Design review of a minibinder against a bacterial toxin

The starting design was a helical minibinder of 91 residues that lay against its target, a bacterial toxin, mainly through helices 4 and 5. All complexes described here were modelled, and the binding outcomes are predictions drawn from them, not measurements.

Target sequence: MPPPKIYNWNADKNQLLLKERGISFERIVFEISLGNELDVVLHPNQEKYPGQMISMVEVDGYICAVPFVETDSEIFLKTIIPSRKATKTYRSKS

Starting binder sequence: GKPSALWLIIAQLLKVKDPIRFGVKYMKENEGLSDEQKRQLDRYERAAEKAKKSKSSKNIKELAKVLSEGRKIFNDEQYQILFASAVALFQ

The two are predicted to dock like this:
């Protein structure tokens, strides 16, 4: 069996996200591993971001949109965007 | 090309019964840790064992935070081994 792809990201971006938003790419990957990746969609702006995908990941009751690019060996996470729109779309509302 | 040493260690992590114990043991036996790195490894082990026992949001959040904070304490190879050990816990 081939090994799973390695997740990677820009280290400075990760520290900024942790400091500014209290969430890091490590948290995102753990939630994905736990089965909380609810969807993966093509980035809506393919003209500007050709081939880029977005992972919709549930974290603490809200949905984070996580743009990424993928190679044969690596999944590179670009940023973490908490989204009220995605939260409404992907979670049942009480 | 040819698999790197890091890739081979990560592949072993995916096959073992207790990836946290494997990763911590590897670090202690193979990396010549500073006192600061030993303290951070202990913090990692405690957080990872809590998350292993209970995969609650609180425990997952703490483990992610400990790993993120350790990024400046461990070198790239050390970090990737610990991160991969934690990922394997949830698979």
């Amino acid at each position: 069996m081939p090994p799973p792809k390695i997740y990677n990201w820009n280290a400075d971006k990760n520290q900024l996200l942790l400091k500014e938003r209290g969430i890091s790419f490590e948290r995102i990957v753990f939630e994905i591993s736990l089965g909380n990746e609810l969807d993966v969609v093509l980035h809506p702006n393919q003209e500007k971001y050709p081939g880029q995908m977005i992972s919709m990941v549930e974290v603490d009751g809200y949905i984070c949109a996580v743009p990424f690019v993928e190679t044969d060996s690596e999944i590179f996470l670009k940023t973490i965007i908490p989204s009220r729109k995605a939260t409404k779309t992907y979670r049942s509302k009480s | 090309g040819k698999p790197s040493a890091l890739w081979l260690i990560i592949a072993q992590l995916l096959k073992v019964k207790d990836p946290i114990r494997f990763g911590v043991k590897y670090m202690k036996e193979n990396e010549g840790l500073s006192d600061e790195q030993k303290r951070q490894l202990d913090r990692y082990e405690r957080a990872a064992e809590k998350a292993k026992k209970s995969k609650s949001s609180k425990n997952i959040k703490e483990l992610a935070k400990v790993l993120s904070e350790g990024r400046k304490i461990f070198n790239d190879e050390q970090y990737q081994i610990l991160f991969a050990s934690a990922v394997a816990l949830f698979q």

Binder residues Ile60, Leu63, Ala64 and Leu67 on helix 4, with Phe83, Ala86, Val87 and Phe90 on helix 5, surrounded the target's Phe30. Nearby, binder Ser68 and Tyr79 formed hydrogen bonds to target Glu26, and binder Ser57 to target Arg27 and Asp60. On helix 1, Trp7 and Leu14 rested against the target's Pro3 and Pro4. Each mutant was compared with the reference, the best design up to that point, which at first was this one.

1. Phe83 to Tyr, placed in the reference, seemed inconsequential for predicted binding. On helix 5, the phenylalanine had touched target Trp9, Glu26, Val29 and Phe30, whereas tyrosine kept only Trp9 and Glu26. Binder Leu14 and Tyr79 also lost packing, while binder Lys72 gained contact with target Gln15. The added hydroxyl brought no evident benefit at this largely nonpolar site, and Phe83 stayed.

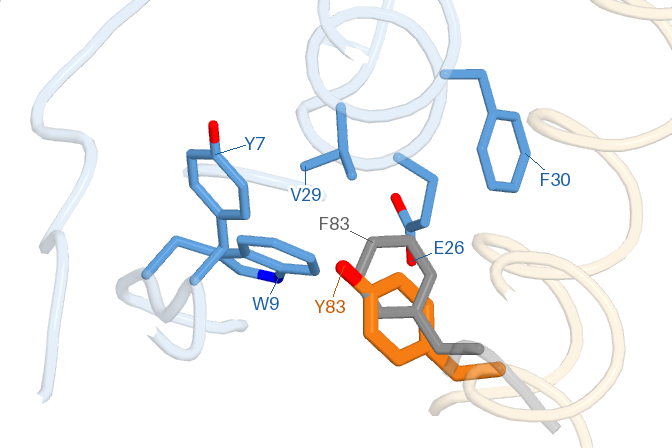
Binder Phe83 to Tyr, with the old side chain in gray, the new one in orange, and target Tyr7, Trp9, Glu26, Val29 and Phe30 in blue. In every panel, a dashed line is a polar contact in that particular model; the text goes by what most predictions agree on, which may be fewer bonds.

2. The Phe90 to Arg mutant was predicted to bind the target worse. From the end of helix 5, arginine still reached target Ser33 and Leu34 but gave up the phenylalanine's contact with target Phe30, and binder Tyr79 came away from target Trp9. A charged group probably suited the hydrophobic patch poorly, and the change was dropped.

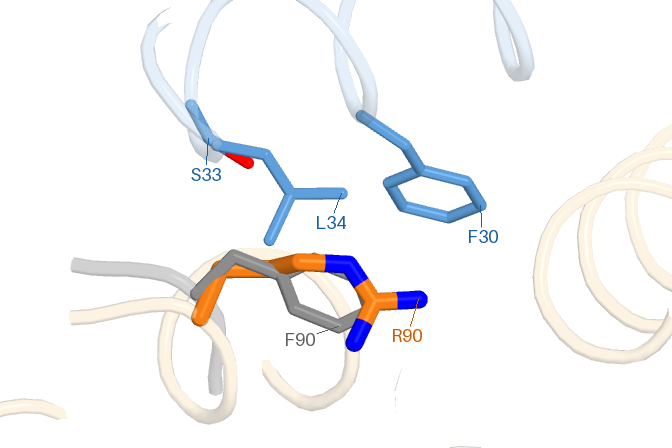
Binder Phe90 to Arg, beside target Phe30, Ser33 and Leu34.

3. Following the change of Ser68 to Gln, the binder was expected to hold the target less tightly. This helix 4 serine had made hydrogen bonds to target Ser24 and Glu26, plus a backbone hydrogen bond to target Gln15. Glutamine lost these and lay against target Leu18 and Glu26, suggesting that it was too long for such a close polar site. Serine was retained.

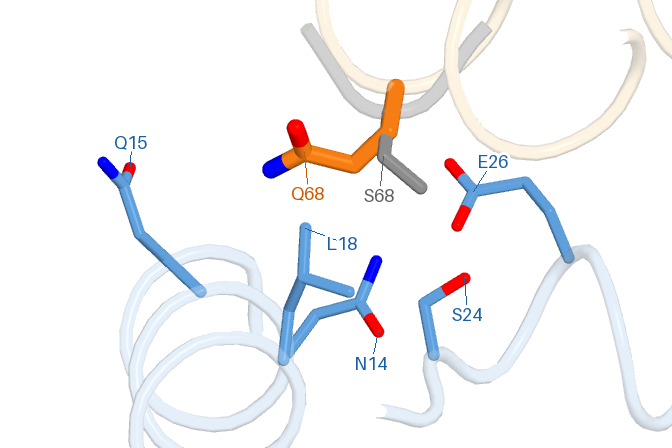
Binder Ser68 to Gln, with target Gln15, Leu18, Ser24 and Glu26.

4. Ile60 to Phe appeared unfavorable to modelled binding. Isoleucine, early in helix 4, had touched target Phe30 and Leu34, but the ring reached only Leu34, and binder Ser68 lost its backbone hydrogen bond to target Gln15. The extra bulk may have disturbed how the helix sat. The reference was unchanged.

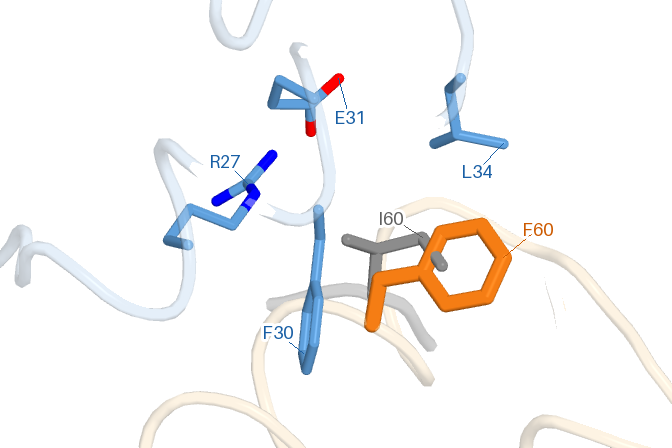
Binder Ile60 to Phe, near target Arg27, Phe30, Glu31 and Leu34.

5. The Arg71 to Trp mutant bound worse in the prediction. Arginine on helix 4 had only grazed target Gln15. Tryptophan settled against target Ala11, while at the other end of the helix binder Ser57 lost its hydrogen bonds to target Arg27 and Asp60. These contacts did not clearly identify the cause, and the mutant was set aside.

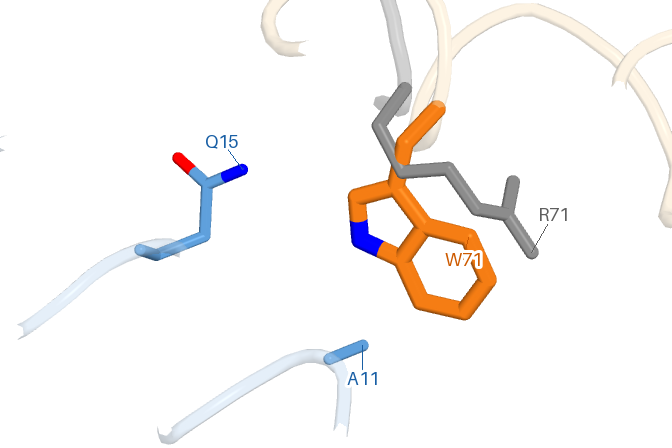
Binder Arg71 to Trp, with target Ala11 and Gln15.

6. After Phe90 was changed to Met, the binder was predicted to bind more tightly. Methionine preserved the packing against target Phe30 and Leu34 and let go of target Ser33. Since no contact was added, the gain may have come from a flexible, nonpolar side chain fitting this patch better than a rigid ring or a charged group. This mutant became the reference.

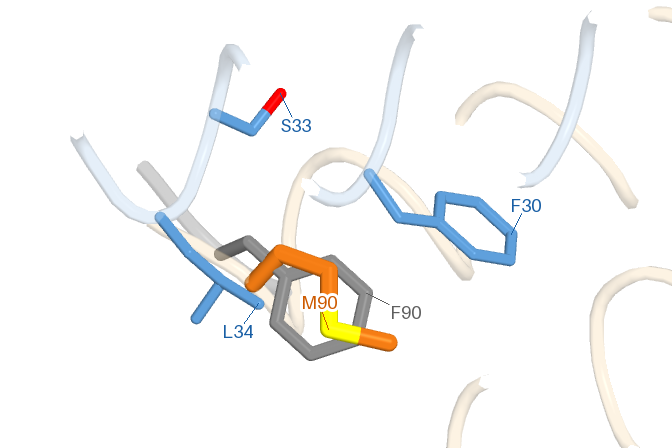
Binder Phe90 to Met, beside target Phe30, Ser33 and Leu34.

7. Ala64 to Lys, introduced into the new reference, seemed highly unfavorable to predicted binding. Alanine had sat in the middle of helix 4, against target Glu26, Arg27 and Phe30. The mutant could not be placed reliably on the target, so its contacts were unknown. There was probably too little room for lysine, whose charge would also have been near target Arg27. Ala64 stayed.

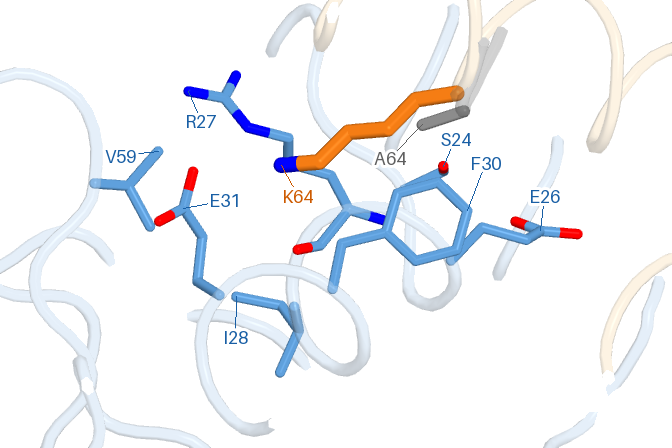
Binder Ala64 to Lys, laid onto the earlier design's pose, with target residues including Ser24, Glu26, Arg27 and Phe30.

8. The mutant combining Lys55 to Arg, Ile60 to Leu and Ser68 to Ala was computed to bind about as well as the reference. Arg55, in a binder loop, packed against target Leu34, which lysine had only brushed. Leu60 met target Arg27 in place of Phe30 and Leu34, and Ala68 kept only the backbone hydrogen bond to target Gln15. Binder Lys61 gained a salt bridge with target Asp60, while binder Ser57 and Phe83 lost their links to target Arg27 and Phe30, respectively. Gains and losses may have cancelled, and none of the changes was kept.

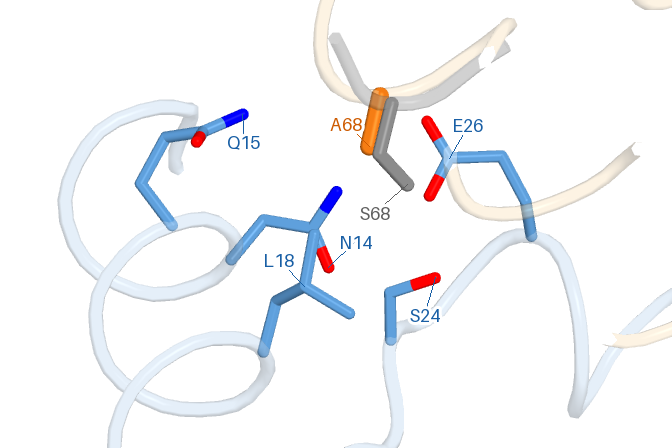
Binder Ser68 to Ala, with target Gln15, Leu18, Ser24 and Glu26.

9. With Lys55 changed to Leu, the binder was expected to bind about as tightly as before. Either side chain merely skimmed target Leu34, so a hydrophobic residue in this loop apparently had little surface to bury. Lysine remained.

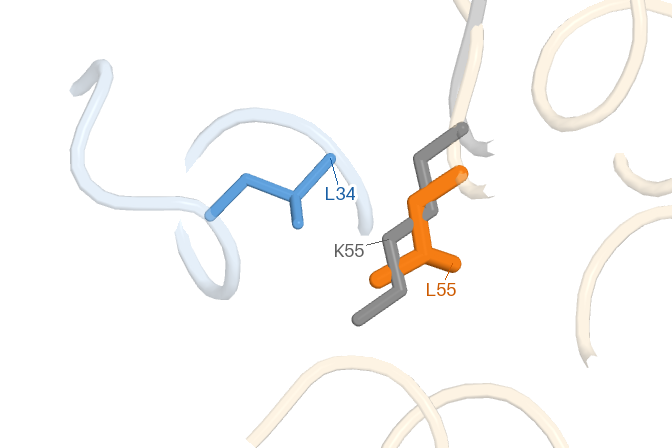
Binder Lys55 to Leu, near target Leu34.

10. Ala64 to Glu appeared unfavorable to computed binding. Glutamate formed hydrogen bonds to the side chain and backbone of target Ser24 and still touched target Arg27, but it lost alanine's packing against target Glu26 and Phe30. Binder Ser57 and Ser68 lost hydrogen bonds to target Arg27 and Ser24, respectively, although binder Val87 picked up target Val29. With long side chains of either charge faring poorly, size was the likelier problem, and alanine was kept.

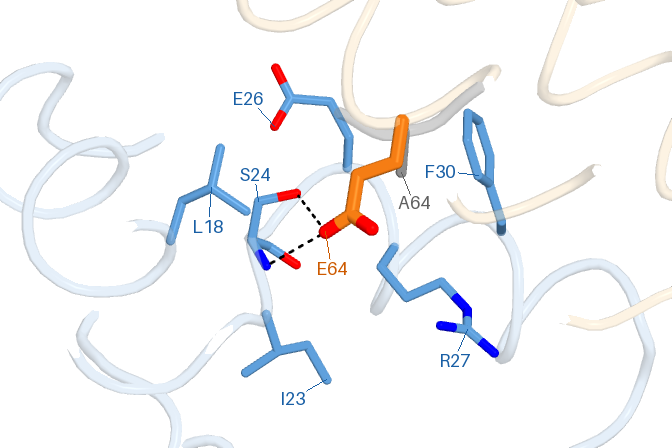
Binder Ala64 to Glu, among target Ser24, Glu26, Arg27 and Phe30.

11. The Tyr79 to Lys mutant was predicted to bind far worse. The helix 5 tyrosine had packed against target Glu26 and formed a hydrogen bond to it. Lysine, despite its complementary charge, found no lasting contact with the target. The position seemed to need the broad surface of a ring, and the change was discarded.

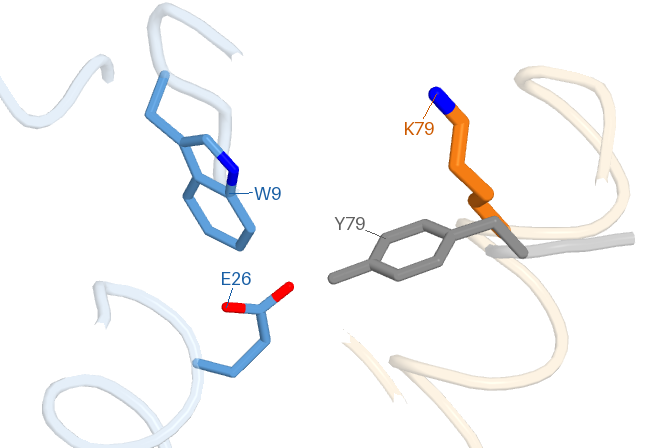
Binder Tyr79 to Lys, with target Trp9 and Glu26.

12. Following the change of Ser57 to Gly, modelled binding was about as tight as in the reference. The serine's hydrogen bonds to target Arg27 and Asp60 gave way to glancing contact. Such bonds at the rim of an interface compete with water, which may explain why they counted for little. The reference kept Ser57.

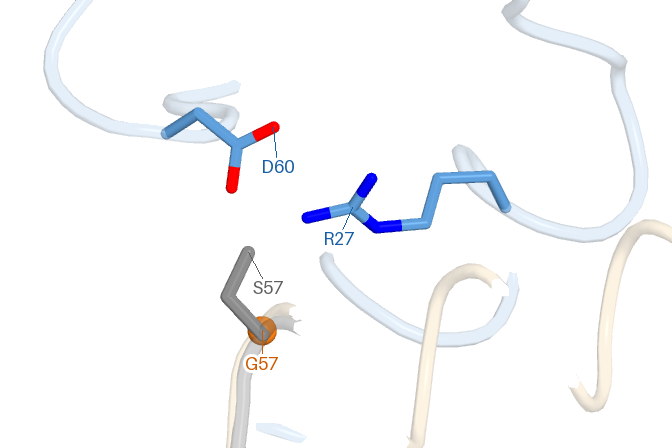
Binder Ser57 to Gly, near target Arg27 and Asp60.

13. Trp7 to Lys, Lys61 to Glu and Tyr79 to Trp together seemed inconsequential for predicted binding. In the reference, Trp7 touched target Pro3 and Pro4, and lysine kept only Pro3. Binder position 61 stayed at the fringe of target Gly22 and Arg27. Trp79 packed against target Trp9 and Glu26 without tyrosine's hydrogen bond, consistent with the ring being what mattered. Binder Ser68 traded hydrogen bonds to target Ser24 and Glu26 for a new bond to Gln15, binder Ile60 reached target Arg27, and binder Arg71 bonded to target Asn8. These shifts may have offset one another, and the changes were not carried forward.

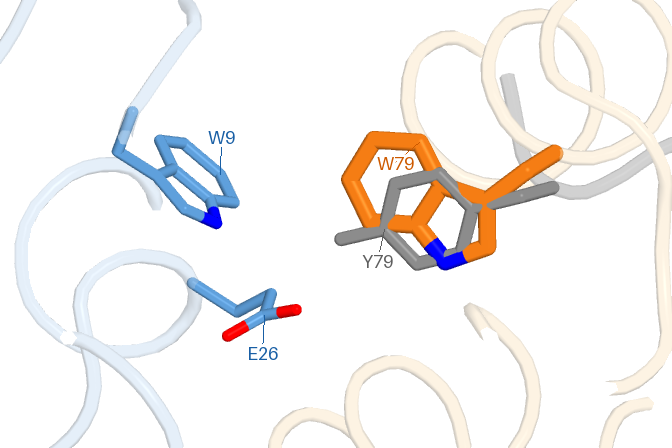
Binder Tyr79 to Trp, with target Trp9 and Glu26.

14. The mutant carrying Trp7 to Gln, Ser68 to Thr and Glu69 to Trp was predicted to bind better. Gln7 lay against target Pro3 and Ile6 and formed a hydrogen bond to the backbone of target Pro4. Around it, binder Pro3, Leu6 and Ile10 gained contact with the same N-terminal stretch. Thr68 preserved serine's hydrogen bonds and, with its extra methyl group, added packing against target Gln15, Leu18 and Ser24. Trp69 only grazed target Gln15, where glutamate had made no stable contact. The contacts pointed to positions 7 and 68, though no change was isolated. All three entered the reference.

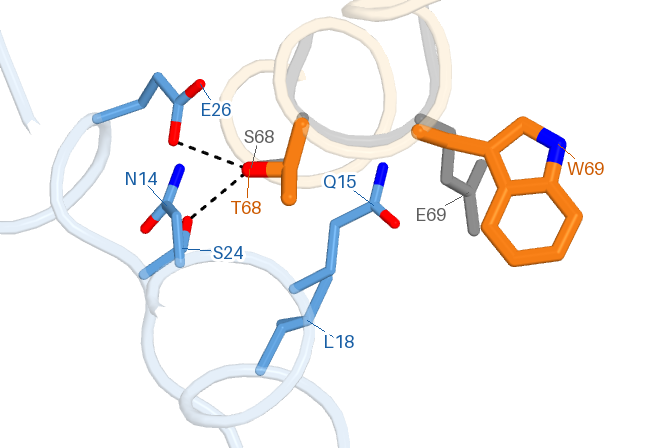
Binder Ser68 to Thr and Glu69 to Trp, with target Gln15, Leu18, Ser24 and Glu26.

15. Once Thr68 was changed to Asp, the binder was expected to bind less tightly. Aspartate touched target Leu18 and formed a hydrogen bond to target Asn14, but it lost threonine's hydrogen bonds and brought a negative charge close to target Glu26. Binder Lys65 and Leu67 lost packing, and binder Lys72 lost a salt bridge with target Asp12. Repulsion plausibly contributed, and Thr68 stayed.

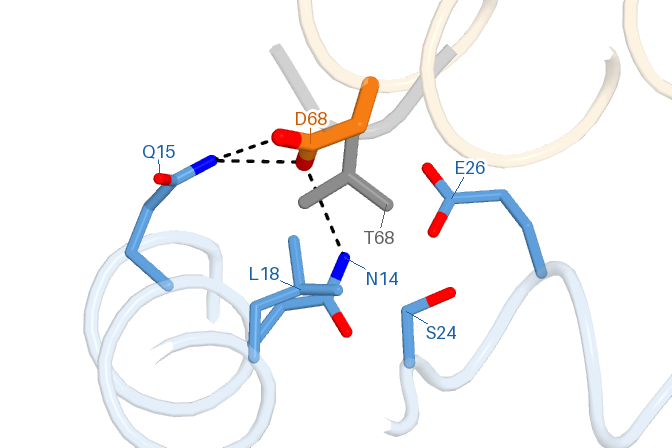
Binder Thr68 to Asp, with target Asn14, Gln15, Leu18, Ser24 and Glu26.

16. Ile60 to Glu, Lys61 to Arg and Leu63 to Phe, made together, appeared highly unfavorable to modelled binding. Ile60 and Leu63 had packed against target Phe30, and Lys61 had brushed target Arg27. None of the replacements held a steady contact, and binder Ser57, Leu67 and Thr68 lost interactions too. Charge and bulk beside target Phe30 may have displaced helix 4, but the separate effects could not be told apart. The reference stood.

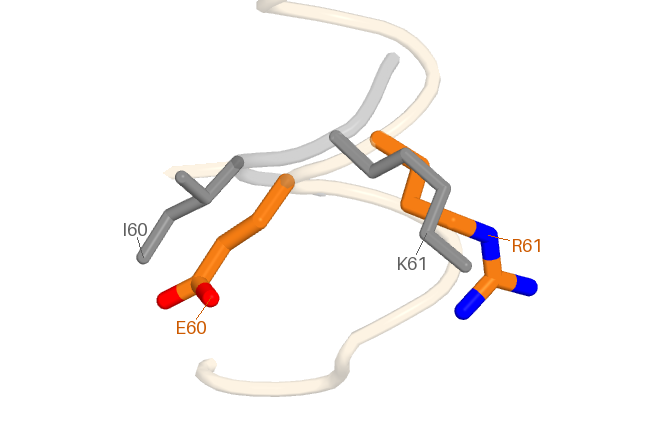
Binder Ile60 to Glu and Lys61 to Arg, with the old binder laid onto the new pose.

17. The mutant with Gln7 to Trp, Thr68 to Ser and Met90 to Phe was computed to bind worse. Trp7 lost the contact with target Ile6 and the hydrogen bond to the target's Pro4 backbone. Ser68 kept its hydrogen bonds without threonine's packing, and Phe90 regained target Ser33. Binder Pro3, Leu6 and Leu67 also lost packing. This was the starting design plus Trp69, so that residue alone did not reproduce the predicted gains. The reversions were not kept.

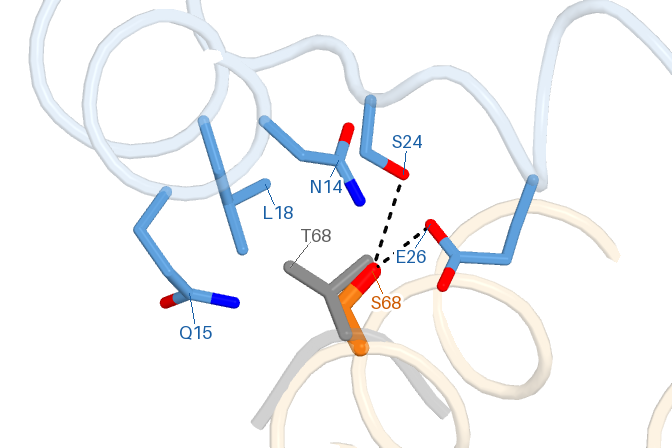
Binder Thr68 to Ser, with target Gln15, Leu18, Ser24 and Glu26.

18. Following Ile10 to Leu, Lys55 to Asp and Thr68 to Lys, the binder was predicted to bind far less tightly. Leu10 on helix 1 kept target Pro4 but lost Ile6, while binder Asp55 and Ile60 gained packing against target Leu34. Lys68 lay across target Asn14, Gln15, Leu18 and Glu26 with none of threonine's hydrogen bonds. Binder Lys65 and Leu67 again lost packing, and Lys72 its salt bridge. Earlier mutants made position 68 the likeliest cause, although it was not isolated here. The changes were dropped.

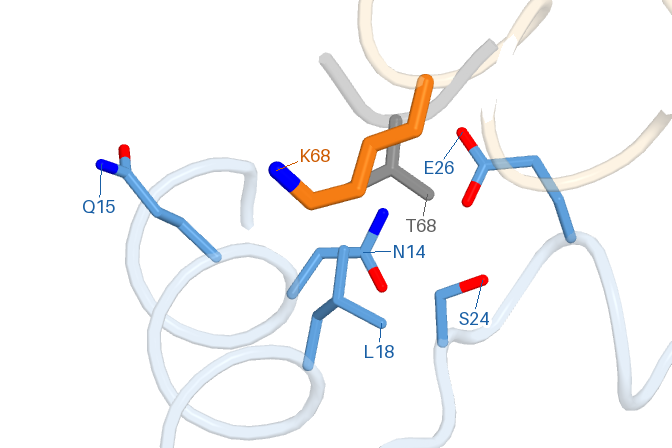
Binder Thr68 to Lys, with target Asn14, Gln15, Leu18, Ser24 and Glu26.

The best design overall was mutant 14, which differed from the start by Trp7 to Gln, Ser68 to Thr, Glu69 to Trp and Phe90 to Met. It was predicted to bind far better than the starting design, and its interface was modelled with confidence.

Final binder sequence: GKPSALQLIIAQLLKVKDPIRFGVKYMKENEGLSDEQKRQLDRYERAAEKAKKSKSSKNIKELAKVLTWGRKIFNDEQYQILFASAVALMQ

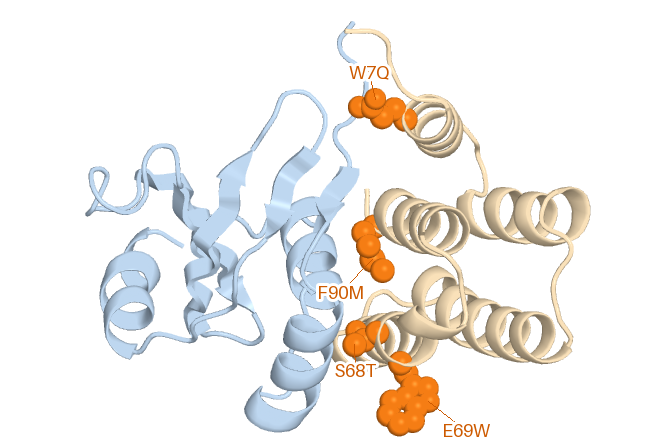
The whole final complex, with the target in pale blue, the binder in pale orange and the side chains that differ from the start as orange spheres.

The predictions favored a binder that enclosed target Phe30 in nonpolar side chains, supplied by Ile60, Leu63, Ala64, Leu67, Phe83, Ala86, Val87 and Met90. Within that group, position 64 did best as a small alanine, and position 90 as a flexible methionine. Around target Glu26, they favored a compact residue at binder position 68, with threonine offering both hydrogen bonds and packing, and an aromatic ring at 79. The best design also engaged target Pro3, Pro4 and Ile6 through helix 1, with Gln7 bonding to the target backbone, although that change was never tested alone.

Binder positions 55 and 57, at the rim, tolerated single changes without gaining from them. The predictions disfavored long, charged side chains at 64, long or acidic ones at 68, lysine at 79, arginine at 90, and large rings at 60 or 71. In particular, placing a charged residue near an opposite charge on the target was no substitute for a side chain that fitted.